# Fitting a minibinder to a tail fiber protein

How does a helical binder grip a surface made largely of loops? This site on a tail fiber protein mixes oily side chains with charges of both signs and exposed backbone, so a binder must cover the oily parts without stranding polar groups away from water.

Target: MSDVKTKKGTSIQNDGLFATKPIITLNLSSPTKEIRLLHVESQKYIRLIGTYTTDEIKIDMATGKITQNGRNILGDLDMVNSRYFELLPGKNTLQCDNATITTDFREVYL

Starting binder, 94 residues: MKEKSLKEIFSLLQEVKAYFLSSSFGISEERFERFDEEIEQALKNPEDKIDALERFLENFEIFLENYAEDSDNSYLKKALKRFRKLYKKFLKEQ

All structures here are computed, and each change in binding reflects how a prediction model rates that mutant's interface, with nothing measured.

## The rim and the outer surface

Problem: Binder residues Arg31, Arg55 and Asn66 hydrogen-bond to the target's backbone, at Gly75 and Leu77, Val80, and Thr63 respectively. What is the call on R31Y, R55Y and N66W: keep, cut or indifferent?

Solution: Cut; predicted binding is far worse than for the starting design. No reliable pose emerges. Bulky rings may be unable to reproduce those bonds, though no single substitution can be blamed.

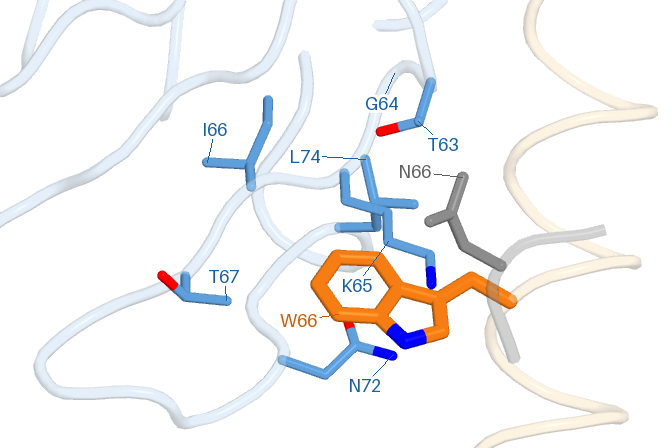
N66W near target Thr63, Lys65 and Leu74, with the old side chain gray, the new one orange and target residues blue. Each close-up shows one of several predicted models, with close polar atoms joined by dashes; a bond that most other predictions lack is treated as absent in the text.

Problem: The binder's Asn45, in a loop, and Tyr87, in helix 4, make no lasting target contact. Do N45D and Y87K make it less effective?

Solution: No; it is predicted to bind about equally well. Both new charges stay clear of the target, and neither is retained.

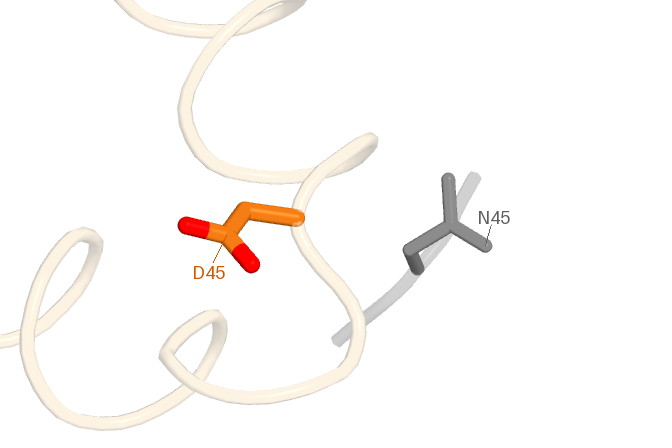
N45D, with the old binder laid onto the new pose and no target residue close enough to draw.

Problem: In binder helix 2, Arg31 bonds to the target's backbone, Glu38 touches target Val80 near the like-charged Asp78, and Ile39 has no regular partner. R31K, E38D and I39L: keep or toss?

Solution: Keep; predicted binding improves, making this the best design so far. Lys31 forms a salt bridge with target Asp76 and bonds to the Ile49 backbone. Asp38 remains near target Asp78, Leu39 grazes Val80, and binder Arg34 picks up the Gly75 backbone. The charge pair plausibly helps, but the three substitutions share the credit.

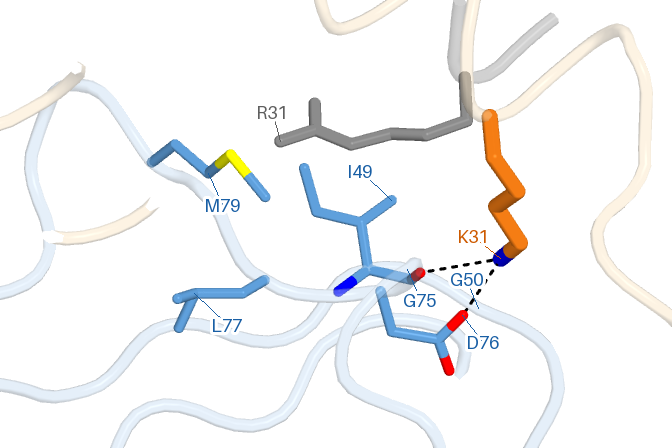
R31K among target Ile49, Gly75, Asp76 and Leu77.

## Helix 3 and the Met79 patch

Problem: Binder Asn59 bonds to the backbone of target Met79 and Ser82, Asn66 bonds to that of Thr63, and Asp70 pairs with target Lys65. With N59K, N66Y and D70H, does the binder hold on differently?

Solution: Yes, its predicted hold is much weaker, and the model cannot place it with confidence. Losing two compact amides and an acid probably disrupts the polar bonds along helix 3.

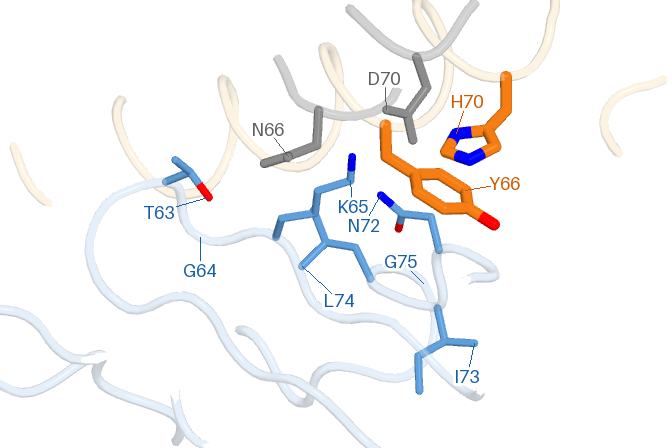
N66Y and D70H near target Thr63, Lys65 and Asn72.

Problem: Binder Phe56 lies against target Met79 and Val80, bonding backbone to backbone with Met79, beside the binder's Asn59. F56Y and N59M: keep, cut or indifferent?

Solution: Cut; computed binding falls sharply. Tyr56 only skims its partners and loses the bond. Met59 touches target Leu77, Met79 and Tyr84 but lacks an amide for hydrogen bonding. Oily contact seems a poor substitute here.

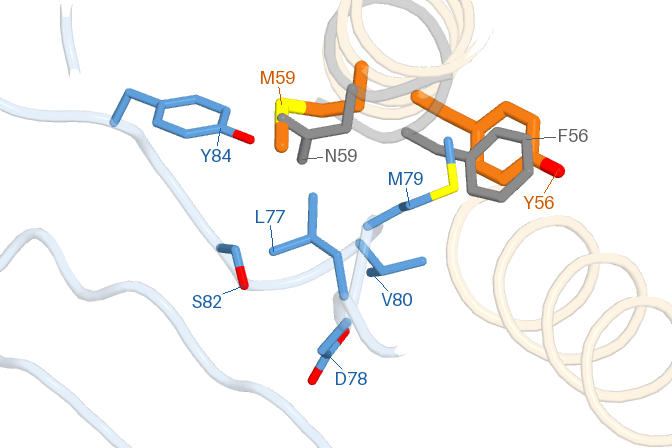
N59M and F56Y around target Leu77, Met79, Val80 and Ser82.

Problem: Binder Phe35, in helix 2, covers target Gly75 and Met79, while Glu3 sits in a loop with no steady partner. Do E3D and F35L make the binder less effective?

Solution: No, more effective by prediction, and this becomes the best design so far. Leu35 retains Met79, and binder Asp38, Leu39 and Arg55 settle against target Val80, although Arg34 loses its Gly75 bond. Asp3 makes no contact, so the likelier explanation is that the smaller leucine lets the helices seat more closely.

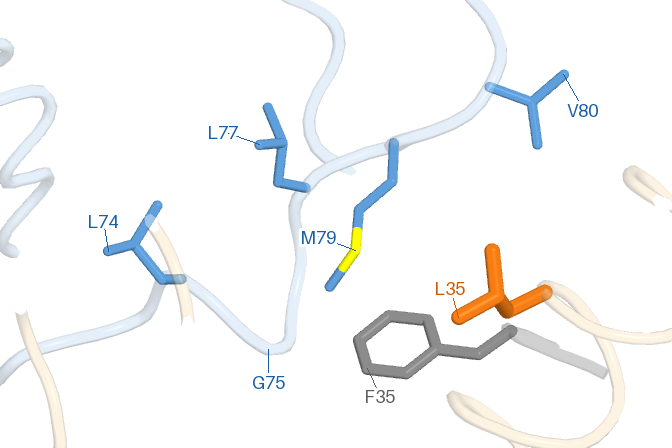
F35L beside target Gly75, Met79 and Val80.

Problem: Binder Asp70 forms a salt bridge with target Lys65 and a hydrogen bond with Asn72; binder Asn45 is off the interface. N45D and D70E: keep or toss?

Solution: Either; predicted binding is about level, so the best design so far stands. Glu70 retains Asn72 but loses the salt bridge, suggesting that this pair is dispensable.

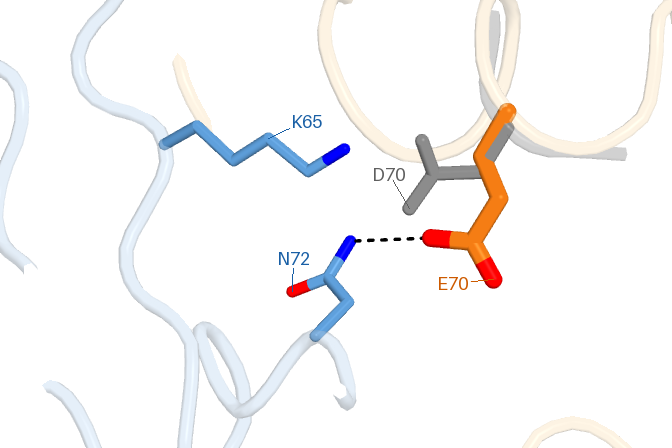
D70E with target Lys65 and Asn72.

## Around Val80 and Gly75

Problem: Binder Arg34 rests on target Ile49, and Leu39 on Val80. Does swapping in R34A and L39Q change the grip?

Solution: Yes, the modelled grip weakens greatly. Both contacts vanish, and binder Arg55 slips off target Val80 and Asn81. Despite small gains along helix 3, a short alanine and a polar glutamine probably leave too much oily surface uncovered.

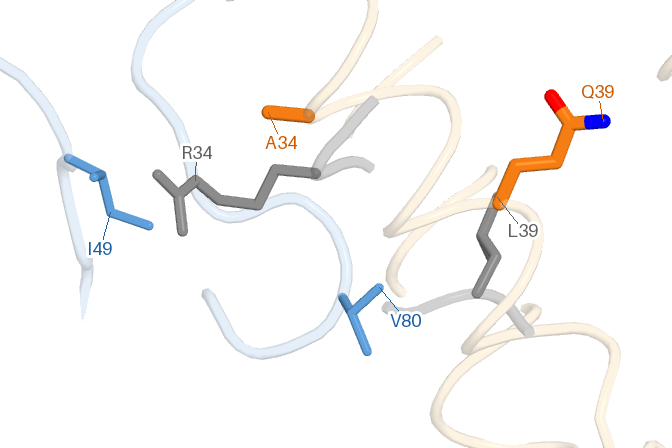
R34A and L39Q with target Ile49 and Val80.

Problem: Binder Asp38 touches target Val80 near Asp78. Binder Arg55 bonds to the Val80 backbone and lies along Asn81 and the like-charged Arg83. What is the call on D38Y and R55K?

Solution: Cut; predicted binding is far poorer. Tyr38 removes a charge conflict and still touches Val80, but Lys55 misses the backbone bond and binder Leu39 loses Val80. Arginine's broad, bond-donating tip may matter more than its charge.

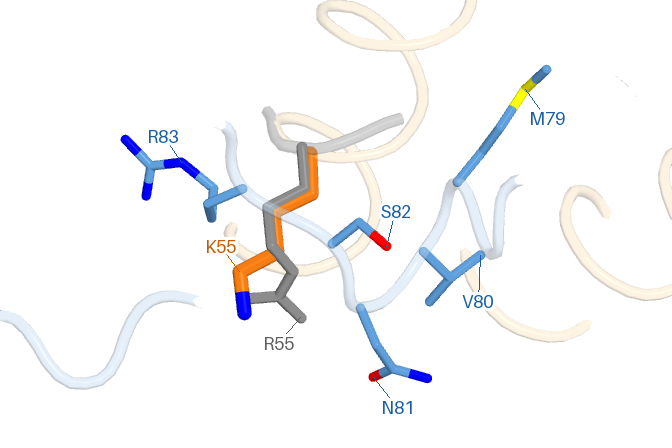
R55K beside target Val80, Asn81 and Arg83.

Problem: The binder's loop residue Ile27 touches target Gly75, Asp38 sits near target Asp78, and Phe63 covers target Leu74 and Met79. Do I27Q, D38R and F63I make it less effective?

Solution: Yes, far less, according to the prediction. Gln27 leaves Gly75, Arg38 bonds to the target's Leu77 backbone without pairing with Asp78, and binder Lys31 loses its Ile49 bond. Ile63 keeps both partners but may fill the space less well than a ring.

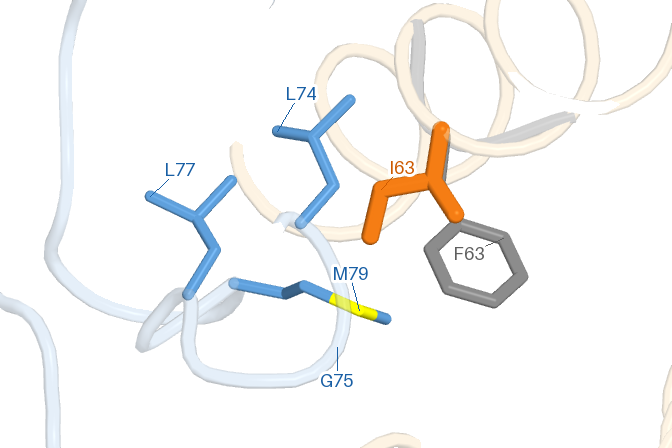
F63I near target Leu74 and Met79.

## The outer surface and the middle of helix 3

Problem: Binder Glu15, in helix 1, and Gln41, in helix 2, have no regular target partners. E15K and Q41S: keep or toss?

Solution: Either; computed binding hardly moves, and neither is carried forward. The new residues also miss the target, which probably explains why even a charge reversal is tolerated.

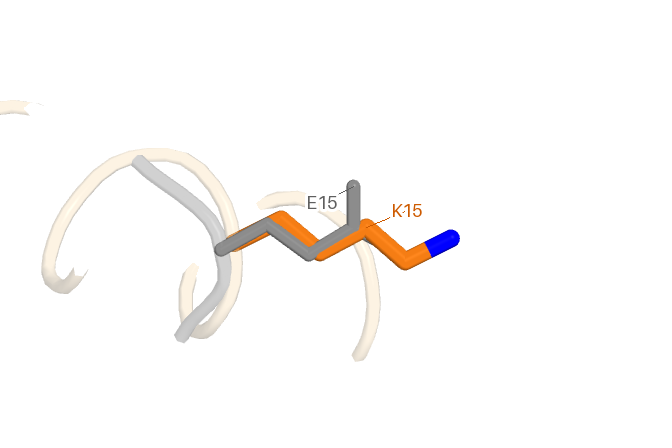
E15K, with no target residue near enough to show.

Problem: Binder Ile62 contacts target Gly64 and Tyr84, Phe63 covers Leu74 and Met79, and Asn66 bonds to the Thr63 backbone. Does the hold change with I62F, F63N and N66D?

Solution: Yes, the predicted hold is far weaker, with no dependable pose. Possible causes are crowding at binder position 62, lost oily surface at 63, and an aspartate at 66 that cannot donate a side-chain hydrogen bond.

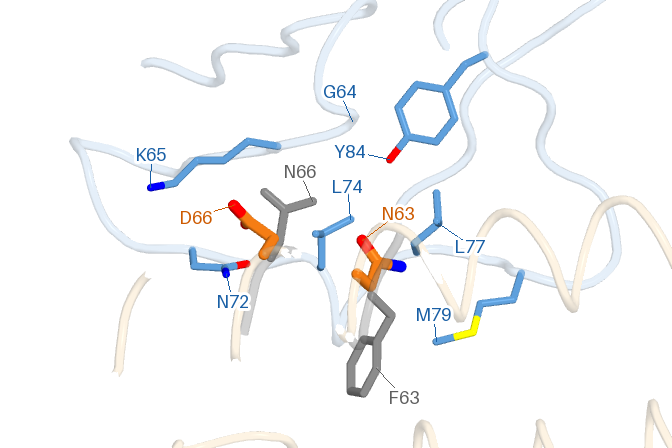
N66D and F63N, laid onto the earlier design's pose, near target Lys65, Leu74 and Met79.

## The loop from Asp78 to Tyr84

Problem: Binder Ala52 just brushes target Val80, whose backbone bonds to binder Arg55. A52L and R55Y: keep, cut or indifferent?

Solution: Cut; predicted binding worsens. Leu52 makes fuller contact with Val80, and Tyr55 bonds to target Arg83, but these gains apparently fail to repay the lost backbone bond.

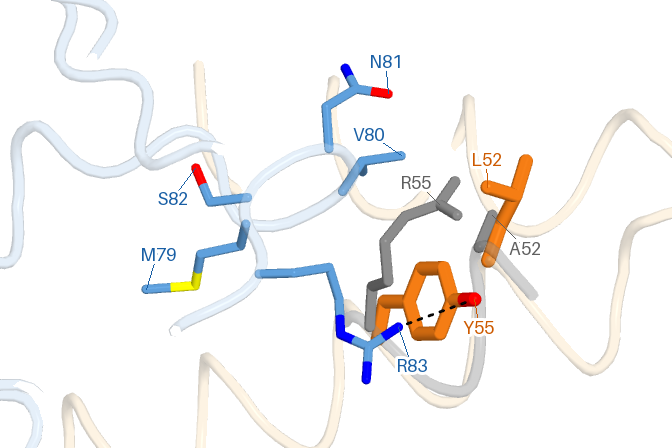
R55Y and A52L near target Val80, Asn81 and Arg83.

Problem: Binder Asp51 and Ala52 skim target Arg83 and Val80, while Asn59 bonds to the Met79 and Ser82 backbone. Do D51S, A52M and N59Q make the binder less effective?

Solution: Yes, predicted binding drops steeply. Ser51 loses contact and Met52 still only skims Val80. Gln59 keeps the Ser82 bond but loses the one to Met79, so its extra carbon may misplace the amide.

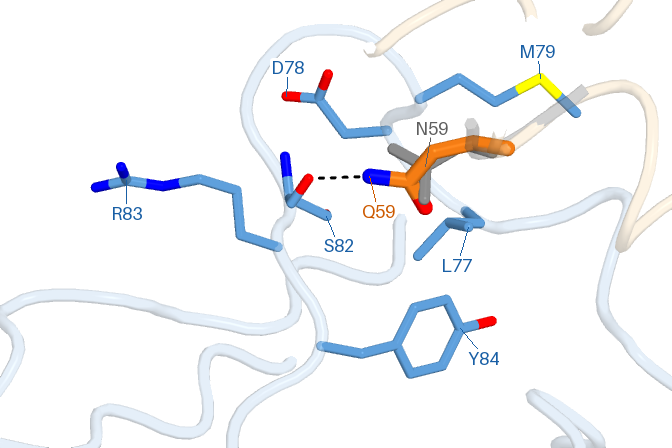
N59Q among target Leu77, Met79, Ser82 and Tyr84.

Problem: Binder Lys31 pairs with target Asp76, Arg55 bonds to the Val80 backbone, and Ile62 touches target Gly64 and Tyr84. K31E, R55P and I62V: keep or toss?

Solution: Toss; modelled binding is much worse. Val62 keeps its partners, but Glu31 faces Asp76 with a like charge, and Pro55 loses the bond and may distort helix 3. Either could explain the decline.

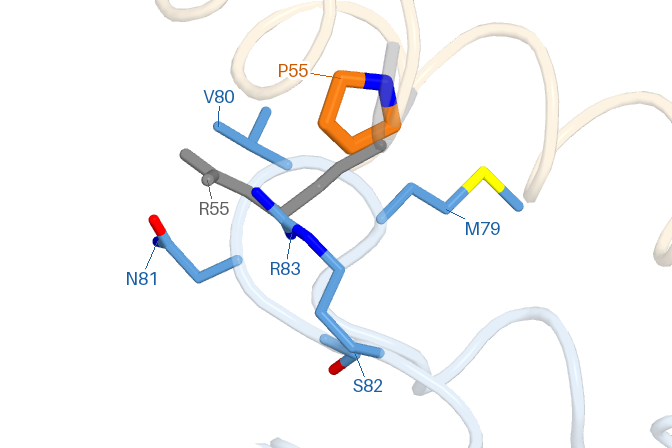
R55P beside target Val80, Asn81 and Arg83.

Problem: Binder Ile27 rests against target Gly75, and Phe60 against Met79. With I27E and F60L, does the binder hold on differently?

Solution: Yes, it is expected to hold far less well. Glu27 leaves Gly75, Leu60 scarcely reaches Met79, and helix 2 rearranges its contacts. Reduced oily coverage is a likely cause.

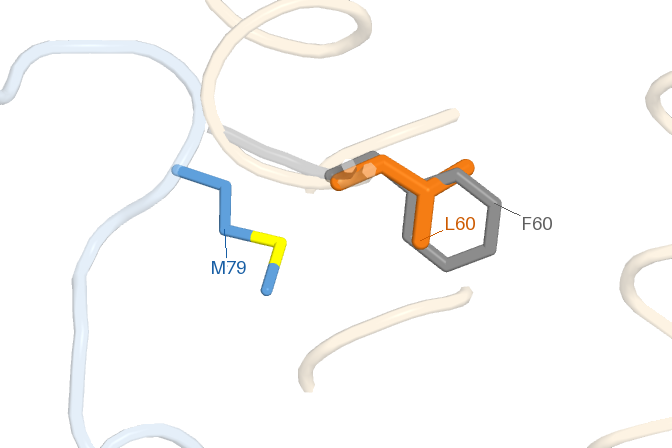
F60L beside target Met79.

Problem: Binder Arg55 and Phe56 bond to the backbone of target Val80 and Met79 respectively, and Ile62 touches Gly64 and Tyr84. What is the call on R55Y, F56Y and I62M?

Solution: Cut; predicted binding worsens greatly. Tyr56 keeps its bond this time, and Met62 also reaches target Thr63. However, Tyr55 lacks the Val80 bond, and binder Lys31 and Tyr67 lose bonds to target Ile49 and Asn72, losses that probably outweigh the gains.

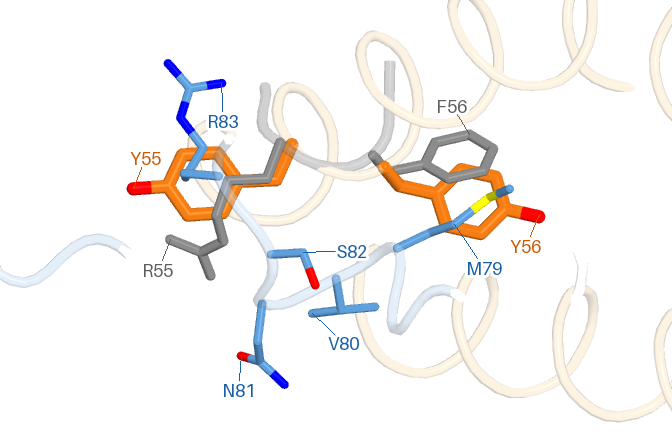
R55Y and F56Y near target Met79, Val80 and Arg83.

## What this target wants

The best design overall carries E3D, R31K, F35L, E38D and I39L. It is predicted to bind far better than the start, with a confidently modelled interface.

Final binder: MKDKSLKEIFSLLQEVKAYFLSSSFGISEEKFERLDEDLEQALKNPEDKIDALERFLENFEIFLENYAEDSDNSYLKKALKRFRKLYKKFLKEQ

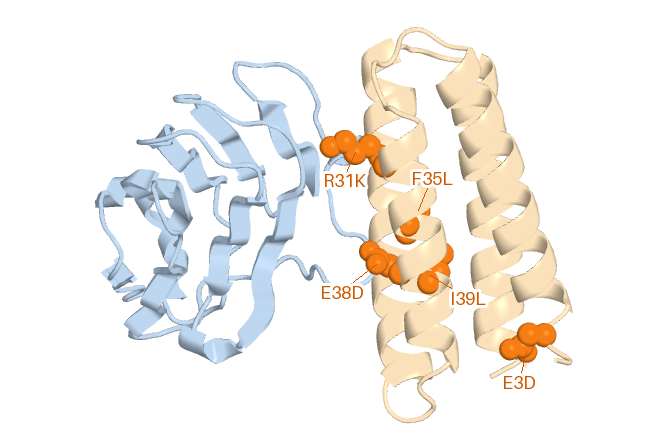
The final complex, with the target pale blue, the binder pale orange and side chains that differ from the start as orange spheres.

The predictions favor an oily enclosure for target Met79, built from binder Leu35, Phe56, Phe60 and Phe63. Binder Leu39 covers target Val80, Ile27 covers Gly75, Ile62 meets Gly64 and Tyr84, and the long Arg34 reaches Ile49.

Around this core, they favor side chains that fit the target's backbone: binder Arg55 for Val80, Asn59 for Met79 and Ser82, and Asn66 for Thr63. Lys31 supplies a positive partner for target Asp76, while Tyr67 and an acid at binder position 70 bond to Asn72.

Substitutions came in groups, so individual roles remain inferences. Still, the predictions argue against replacing binder Arg55, Asn59 or Asn66, shrinking Phe60 or Phe63, putting tyrosine at 56, making 27 or 39 polar, or placing an acid at 31. The like charges near target Asp78 and Arg83 appear tolerable, and no mutant that removes them improves predicted binding.